# Substitutions in a minibinder against a Neisseria DUF6968 protein

The target is a DUF6968 family protein from an unclassified Neisseria, possibly a single domain of it.

Target sequence: MTKTALLSRHNAFAHRVLEVAGQPGETVEVFIGKPEIYHDNEEEWIRHYRIVGAGKDFNFGVIGIDGIQALQHALTLIDASIIGADMQLTWLGQDDLGFVKSETS

Starting binder sequence: RRRRRFNIRIIPPFDEGNFAELMAAFIKGLLKIVKENEEEEDEEKEEIIEELEELEEEAIEAKENGDEEEIEKAQAKFSRLFGRLFILMLEAAQ

Predicted complex (target, then binder):
């Protein structure tokens, strides 16, 4: 049996629901996983993230020096993934999705 | 000597046959973020951008050919280039 720990609201550490701009009722969900030590190396902590909806399902793991850094990485990479996929998303009616602090809002 | 307070590695998706699409989207997003920073010209930044653009094409081609060894090489190249680029992004934000 293969490992099937896909992120969902049941096992995720954090969850956000985004709306697809111009398509009422269509959503994209973002999940961030719990911090885990990667391959028994205390200097490698992994956090998974998943972006699912609008015909996409992105699943990435990102490693940092500890669970905090891995979370910081995950937030940046979630933003990059959404941008690269040309997703037009809003959060609570705003274009700023709130994953990475903006210099200007 | 412990001067390393930073580590980053990305573990790309291995589910389904959409790896190349996800890699291309991810690289495109990074390039857009880097290019949108209103920073001065930086030869290292431009070199990394060029290498990432080449890597995007290589990853797409490797996936189209079903060349698993070339896909693994592209993943390794991505991980190395991403780390350099991410550090530059953090430095530019400071």
């Amino acid at each position: 049996m293969t490992k099937t720990a896909l992120l969902s609201r049941h096992n995720a550490f954090a969850h956000r629901v985004l709306e697809v701009a111009g398509q009422p009722g269509e959503t994209v969900e973002v999940f961030i996983g719990k911090p885990e030590i990667y391959h028994d190396n205390e200097e490698e902590w992994i956090r998974h993230y998943r972006i699912v909806g609008a015909g996409k399902d992105f699943n990435f793991g990102v490693i940092g020096i500890d669970g905090i850094q891995a979370l910081q990485h995950a937030l940046t990479l979630i933003d990059a993934s959404i941008i690269g996929a040309d997703m037009q998303l809003t959060w609570l009616g705003q274009d700023d999705l709130g994953f990475v602090k903006s210099e200007t809002s | 000597r412990r001067r390393r307070r930073f580590n980053i590695r990305i573990i790309p998706p291995f589910d389904e046959g959409n790896f190349a699409e996800l890699m291309a989207a991810f690289i495109k997003g990074l390039l857009k973020i880097v290019k949108e920073n209103e920073e001065e010209e930086d030869e290292e930044k431009e070199e990394i951008i060029e290498e990432l653009e080449e890597l995007e094409e290589e990853a797409i081609e490797a996936k189209e050919n079903g060349d698993e060894e070339e896909i693994e090489k592209a993943q390794a190249k991505f991980s190395r280039l991403f780390g350099r680029l991410f550090i530059l992004m953090l430095e530019a934000a400071q």

None of these binders has been made or assayed, and all structures and binding effects are computed predictions.

## Step 1: Phe6 to Leu, Ile8 to Asp, Leu22 to Gln

The binder receives leucine in place of Phe6, aspartate in place of Ile8 and glutamine in place of Leu22. Phe6 lies against the target's Gln69 and His73, Ile8 against His73, and Leu22, in the binder's first helix, against Phe58.

The combination is predicted to be deleterious, and the starting design remains the incumbent. No reliable bound arrangement emerges. Putting polar groups at two hydrophobic contacts is a plausible cause, though the substitutions cannot be judged separately.

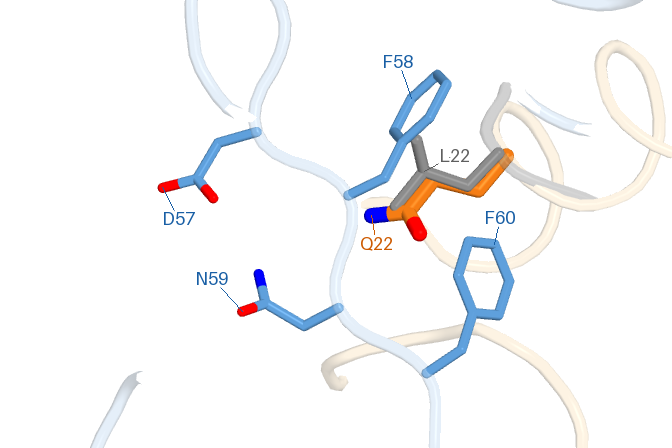
Glutamine (orange) in place of binder Leu22 (gray), with target Asp57, Phe58, Asn59 and Phe60 (blue). Only one of the repeated predictions is pictured each time, with dashes for its possible hydrogen bonds; some don't hold up in repeat predictions, and the text doesn't count them.

## Step 2: Phe26 to Ile

This step puts isoleucine in place of Phe26, a first-helix residue that meets the target's Phe60, Leu77 and Ser81.

The modelled interaction gets stronger, and Ile26 joins the incumbent. It keeps the contacts with Phe60 and Ser81, while binder Leu22 now reaches target Phe60 and binder Phe82 reaches target His73 and Thr76. The smaller side chain may let its neighbours settle closer, outweighing the loss of binder Asn7's backbone hydrogen bonds.

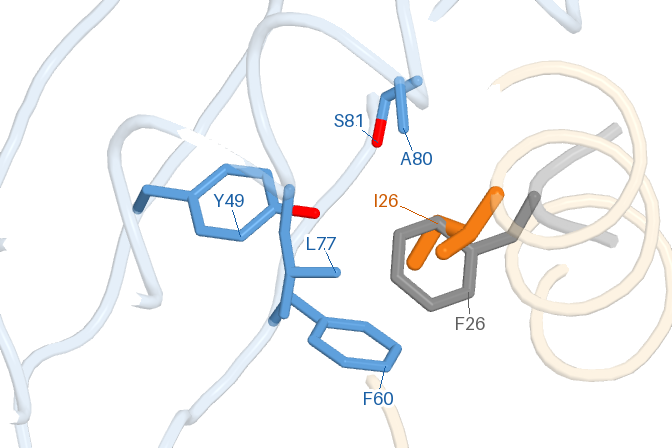
Isoleucine in place of binder Phe26, with target Phe60, Leu77, Ala80 and Ser81.

## Step 3: Arg4 to Tyr

Tyrosine goes in place of Arg4, a binder loop residue that only grazes the target's Ile65.

The substitution is predicted to be neutral and is not kept. Tyrosine merely brushes target Gln69, so neither side chain seems to contribute much.

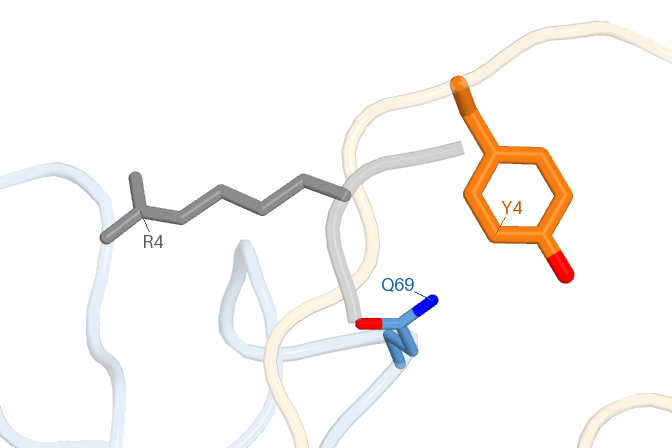
Tyrosine in place of binder Arg4 near target Gln69, with the old binder laid onto the new pose.

## Step 4: Pro13 to Val

The binder takes valine in place of Pro13, which follows its first strand and touches the target's Asn59.

This is expected to help, and Val13 is carried forward. Valine contacts target His48 and Phe60 as well as Asn59, and binder Phe14 gains a contact with Asn59. Removing the proline ring probably lets the loop fit the target's strands more closely.

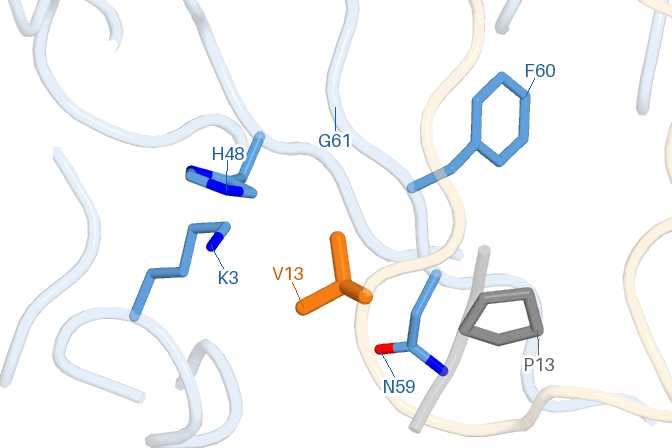
Valine in place of binder Pro13, with target His48, Asn59, Phe60 and Gly61.

## Step 5: Arg5 to Gln, Arg9 to Lys, Leu30 to Val

Here the binder has glutamine in place of Arg5, lysine in place of Arg9 and valine in place of Leu30. Arg5 skims the target's Ile65 and Gln69, and Leu30 rests on Ala80. Arg9 forms a salt bridge with target Glu44 and pairs its backbone with Ile63.

Together they are predicted to impair binding, so the incumbent stands. Lys9 still touches Ile63 but loses the salt bridge and backbone pairing. Gln5 makes no lasting contact, and Val30 scarcely reaches the target's helix. Any of these losses could be responsible.

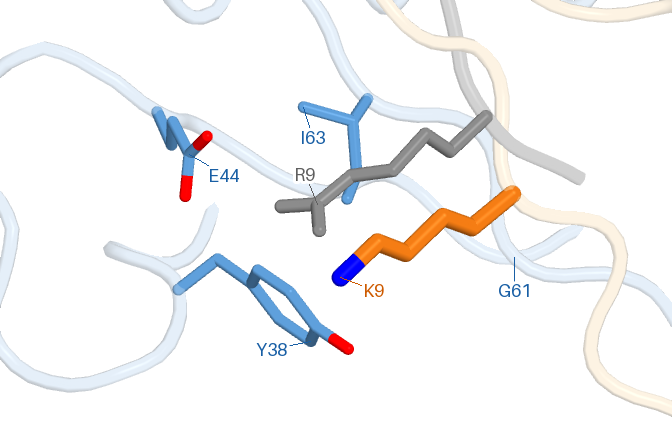
Lysine in place of binder Arg9, with target Tyr38, Glu44, Gly61 and Ile63.

## Step 6: Phe14 to Tyr, Asn18 to Leu

This step places tyrosine in place of Phe14 and leucine in place of Asn18. The binder's Phe14 lies against target Thr4, Ala5, Leu6 and Asn59, while Asn18 hydrogen-bonds to the backbone of target Asp57.

The pair is expected to hurt and is dropped. Tyr14 keeps Leu6 and hydrogen-bonds to Asn59, but Leu18 finds no stable partner. Leucine's side chain cannot hydrogen-bond, which may explain the result, though it is not tested alone.

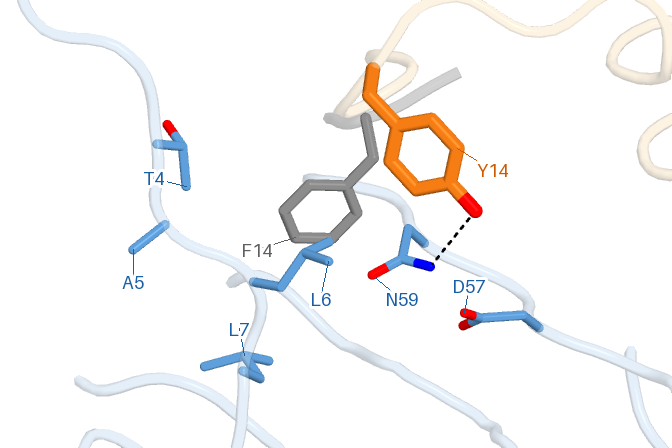
Tyrosine in place of binder Phe14, with target Thr4, Ala5, Leu6 and Asn59.

## Step 7: Phe14 to Leu

The binder carries leucine in place of Phe14, the loop residue touching target Thr4, Ala5, Leu6 and Asn59.

The change is predicted to be harmless, and the incumbent retains phenylalanine. Leucine has no persistent contact with the target, although binder Ala25 gains one with target Phe58. The ring's contacts appear dispensable.

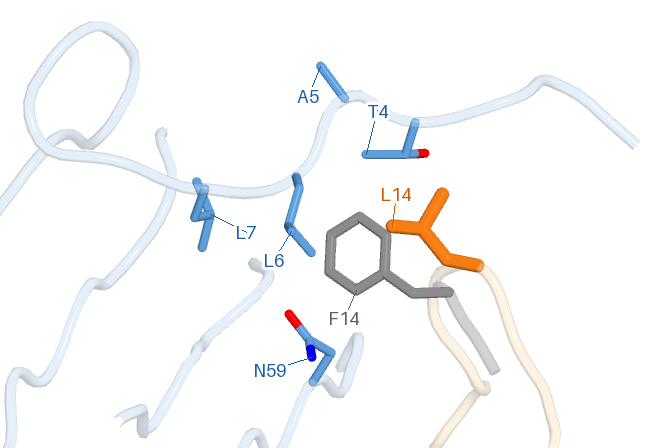
Leucine in place of binder Phe14, with target Thr4, Ala5, Leu6 and Asn59.

## Step 8: Arg9 to Ile, Phe14 to Leu

Isoleucine in place of Arg9 accompanies leucine in place of Phe14. Binder Arg9 engages target Glu44 and Ile63, and Phe14 touches Asn59 and the target's N-terminal segment.

The modelled interaction gets weaker, and neither substitution is kept. Ile9 contacts target His73 instead, and Leu14 meets His48 and Asn59. The salt bridge disappears, as do the backbone bonds from binder positions 9 and 11 to target Ile63 and Gly61. Since Leu14 alone is neutral, losing arginine is the likely cause, perhaps by unsettling the strand pairing.

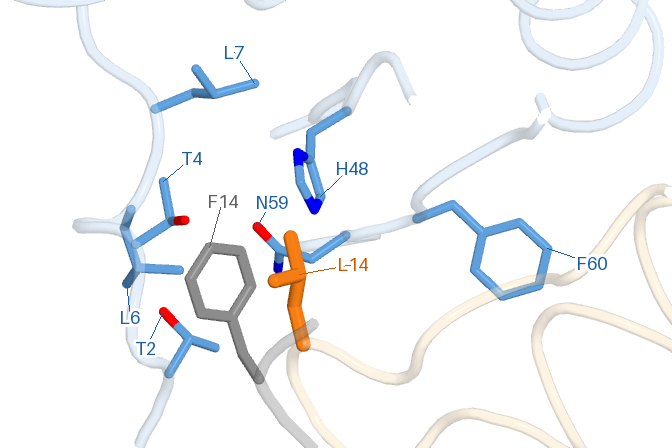
Leucine in place of binder Phe14, with target Leu6, His48, Asn59 and Phe60.

## Step 9: Ile8 to Val

The substitution is valine in place of Ile8, which precedes the binder's first strand and contacts target Val62 and His73.

Predicted binding is essentially unchanged, so Ile8 stays. Valine keeps His73 and gives up Val62, a contact that seems to matter little here.

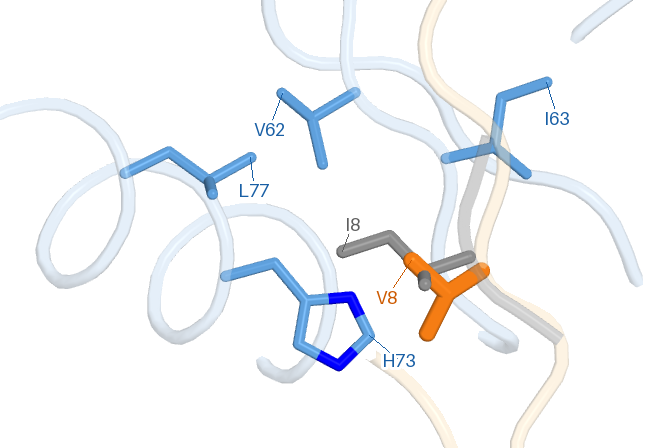
Valine in place of binder Ile8, with target Val62, Ile63, His73 and Leu77.

## Step 10: Asn7 to Lys, Ala24 to Ile, Glu40 to Leu

The binder receives lysine in place of Asn7, isoleucine in place of Ala24 and leucine in place of Glu40. Asn7 brushes the target's Ile63, and the other two have no consistent contact.

The set is predicted to be beneficial, and all three enter the incumbent. Lys7 forms a salt bridge with target Glu44, lies along Ile65, and hydrogen-bonds through its backbone to Gln69 and His73. Ile24 and Leu40 stay out of the interface. A long, positive side chain beside Glu44 is the likeliest explanation, although this step does not isolate it.

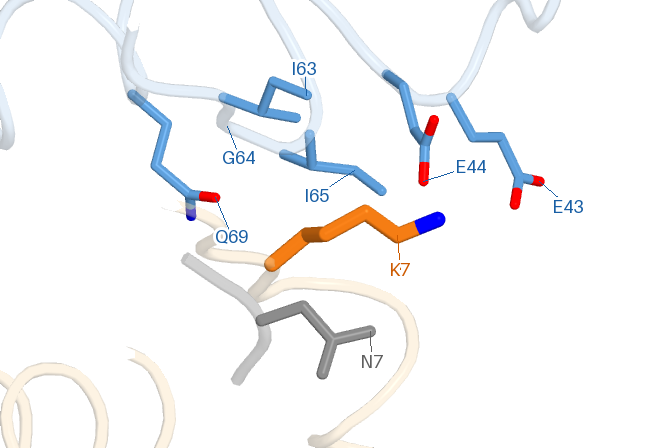
Lysine in place of binder Asn7, with target Glu43, Glu44, Ile65 and Gln69.

## Step 11: Ile8 to Val

Valine in place of Ile8 is now tried beside Lys7. In this incumbent, the isoleucine contacts the target's His73.

The substitution is predicted to improve binding by a large margin, and Val8 is adopted. Valine also contacts His73, so the contacts do not explain the gain. The contrast with step 9 suggests that its effect depends on context, possibly on the neighbouring lysine.

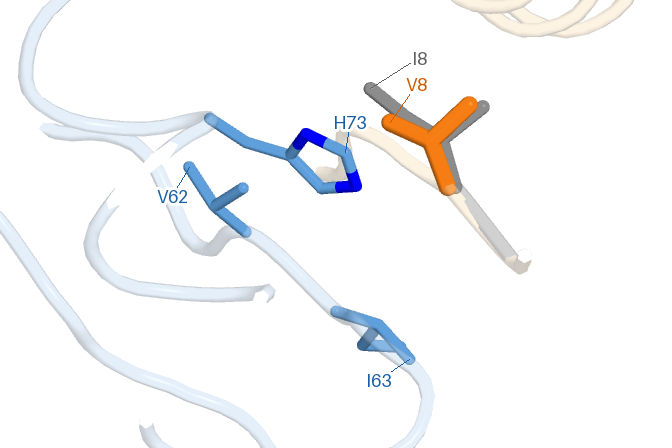
Valine in place of binder Ile8, with target Val62, Ile63 and His73.

## Step 12: Val13 to Leu, Phe14 to Tyr, Glu21 to Trp

This step combines leucine in place of Val13, tyrosine in place of Phe14 and tryptophan in place of Glu21. On the target, Val13 touches His48, Asn59 and Phe60, and Phe14 touches Thr4 to Leu6 and Asn59. Glu21 meets Phe58 and forms a salt bridge with Lys56.

The net effect is predicted to be neutral, leaving the incumbent as it is. Leu13 adds a backbone bond to Asn59, and Tyr14 hydrogen-bonds to the backbone of Thr4 and Ala5. Trp21 leans on Lys56 without a salt bridge, and binder Ile11 and Ile26 lose some packing. Gains and losses may cancel.

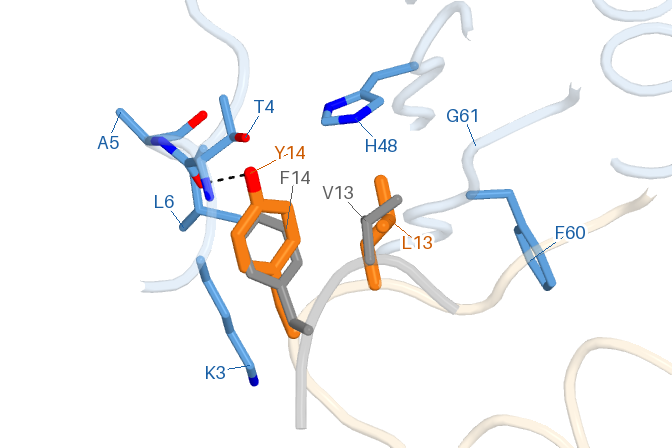
Leucine and tyrosine in place of binder Val13 and Phe14, with target Thr4, Ala5, Leu6, His48 and Phe60.

## Step 13: Asp15 to Leu

Leucine goes in place of Asp15, a binder loop residue with no regular partner on the target.

It is predicted to be harmful and is discarded. Leucine only skims target Asn59, and binder Ile10 loses target Leu77. The contacts offer no clear explanation, though aspartate may better support the loop's shape.

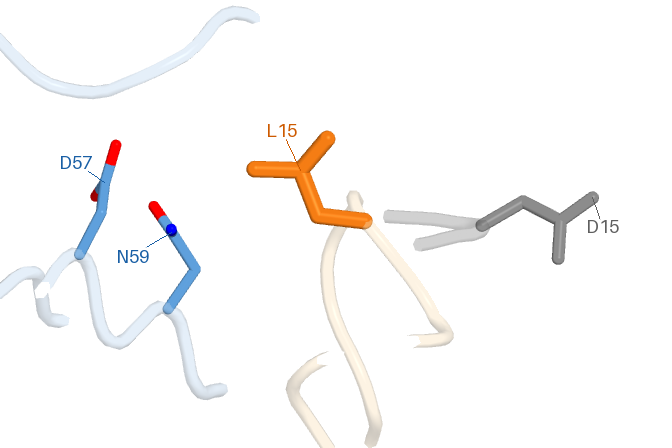
Leucine in place of binder Asp15 near target Asp57 and Asn59, with the old binder laid onto the new pose.

## Step 14: Lys7 to Thr

The binder takes threonine in place of Lys7, which engages the target's Glu44, Ile65, Gln69 and His73.

This is expected to hurt, and lysine is retained. Threonine makes only glancing contacts, without the salt bridge or backbone hydrogen bonds, and binder Phe6 loses target His73. Lysine's reach and charge probably help hold this loop against the target.

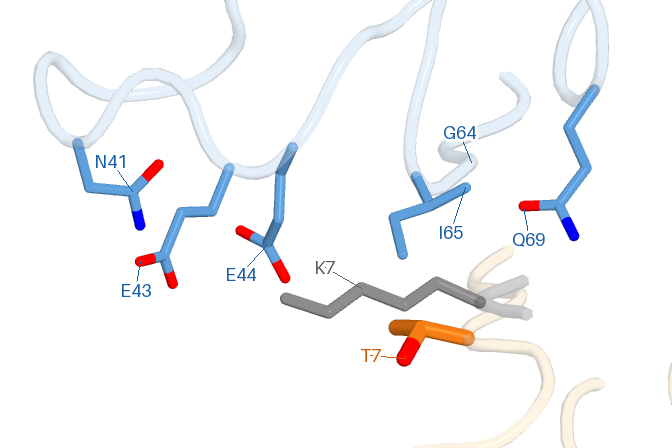
Threonine in place of binder Lys7, with target Glu44, Gly64, Ile65 and Gln69.

## Step 15: Glu72 to Lys

This step puts lysine in place of Glu72, which sits in the binder's third helix, clear of the target.

The charge reversal is predicted to be neutral and is not carried forward. Lysine makes no contact either, presumably because the position is too remote.

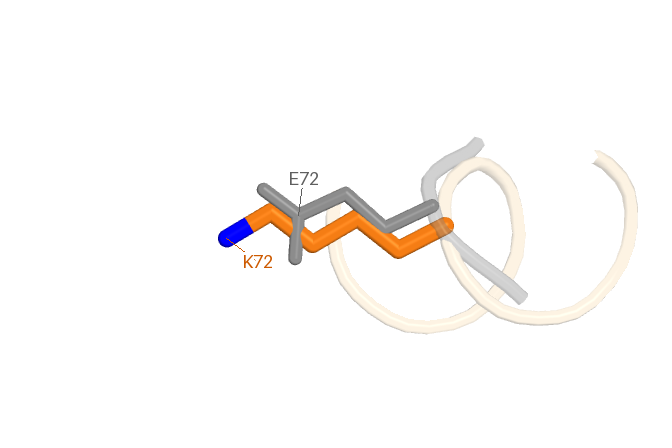
Lysine in place of binder Glu72, with no target residue close enough to be drawn.

## Step 16: Ala25 to Tyr

The binder has tyrosine in place of Ala25, a first-helix residue touching the target's Ala85.

The modelled interaction stays about as strong, and alanine remains. Tyrosine extends to target Lys56, Phe58 and Gly84, but binder Ile11 loses target Ile46 and Gly61, and binder Ile26 loses target Leu77. The ring may gain surface at the expense of fit elsewhere.

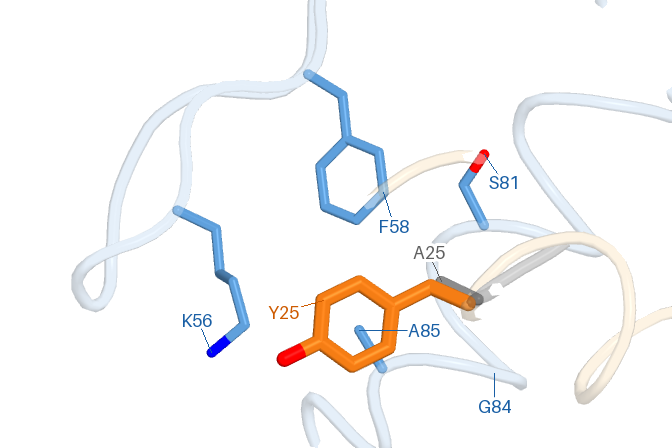
Tyrosine in place of binder Ala25, with target Lys56, Phe58, Gly84 and Ala85.

## Step 17: Phe6 to Val

Valine goes in place of Phe6, the binder loop residue resting on target Gln69 and His73.

The change is predicted to be harmless, and the incumbent keeps Phe6. Valine hardly reaches either partner, while binder Arg5 gains a salt bridge with target Glu43. The ring seems inessential, or its loss is offset.

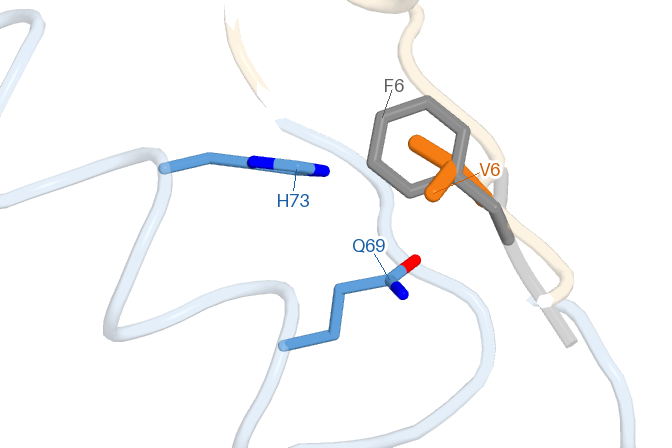
Valine in place of binder Phe6, with target Gln69 and His73.

## Step 18: Asn18 to His, Leu22 to Val

The binder's first helix receives histidine in place of Asn18 and valine in place of Leu22. Asn18 hydrogen-bonds to the backbone of target Asp57, and Leu22 contacts target Phe58 and Phe60.

The pair is predicted to be helpful, and both join the incumbent. His18 lies against Phe58 and Asn59 and hydrogen-bonds to the Asn59 backbone, while Val22 preserves leucine's contacts. Histidine can both pack and hydrogen-bond, and valine may leave it room, but their contributions are not separated.

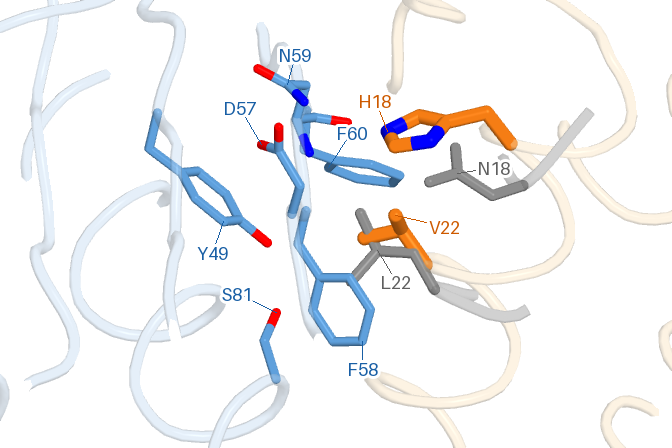
Histidine and valine in place of binder Asn18 and Leu22, with target Asp57, Phe58, Asn59 and Phe60.

## The resulting design

The best design overall carries Lys7, Val8, Val13, His18, Val22, Ile24, Ile26 and Leu40. It is predicted to bind far better than the starting design, with a confidently modelled interface.

Final binder sequence: RRRRRFKVRIIPVFDEGHFAEVMIAIIKGLLKIVKENEELEDEEKEEIIEELEELEEEAIEAKENGDEEEIEKAQAKFSRLFGRLFILMLEAAQ

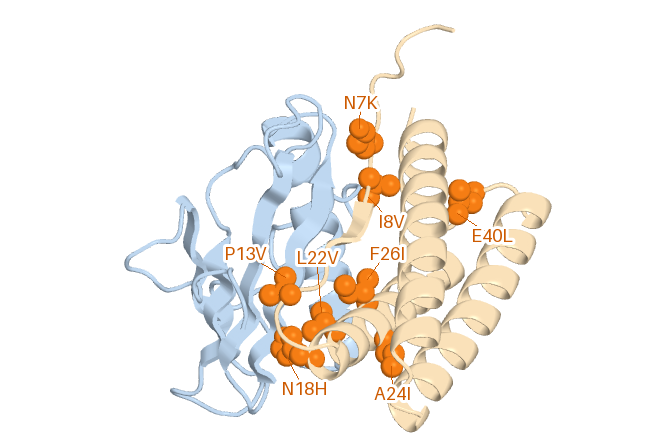
The final complex, with the target pale blue, the binder pale orange and side chains that differ from the start as orange spheres.

## What the target asks of a binder

The predictions favor a binder strand that pairs, through positions 9 and 11, with the backbone of target Ile63 and Gly61. Beside it, they favor Lys7 and Arg9, both reaching target Glu44. With Lys7 present, valine is strongly preferred to isoleucine at position 8, against target His73.

Around target Phe58 and Phe60, the models favor compact hydrophobic binder residues: Val13, Ile26 and, alongside the hydrogen-bonding His18, Val22. Binder Ile10 and Ile11 supply packing along the strand, while Leu30, Ile33, Phe82 and Phe86 cover the target's helix from Gln72 to Ile83. Of these, only Leu30 is varied, so their support comes mainly from modelled contacts.

Binder positions 4, 6, 14, 25 and 72 tolerate the single substitutions tried, without predicted gain. The predictions argue against threonine at 7, leucine at 15 and replacing Arg9. Less certainly, since the evidence comes from combinations, they disfavor polar residues at 8 and 22 and leucine at 18.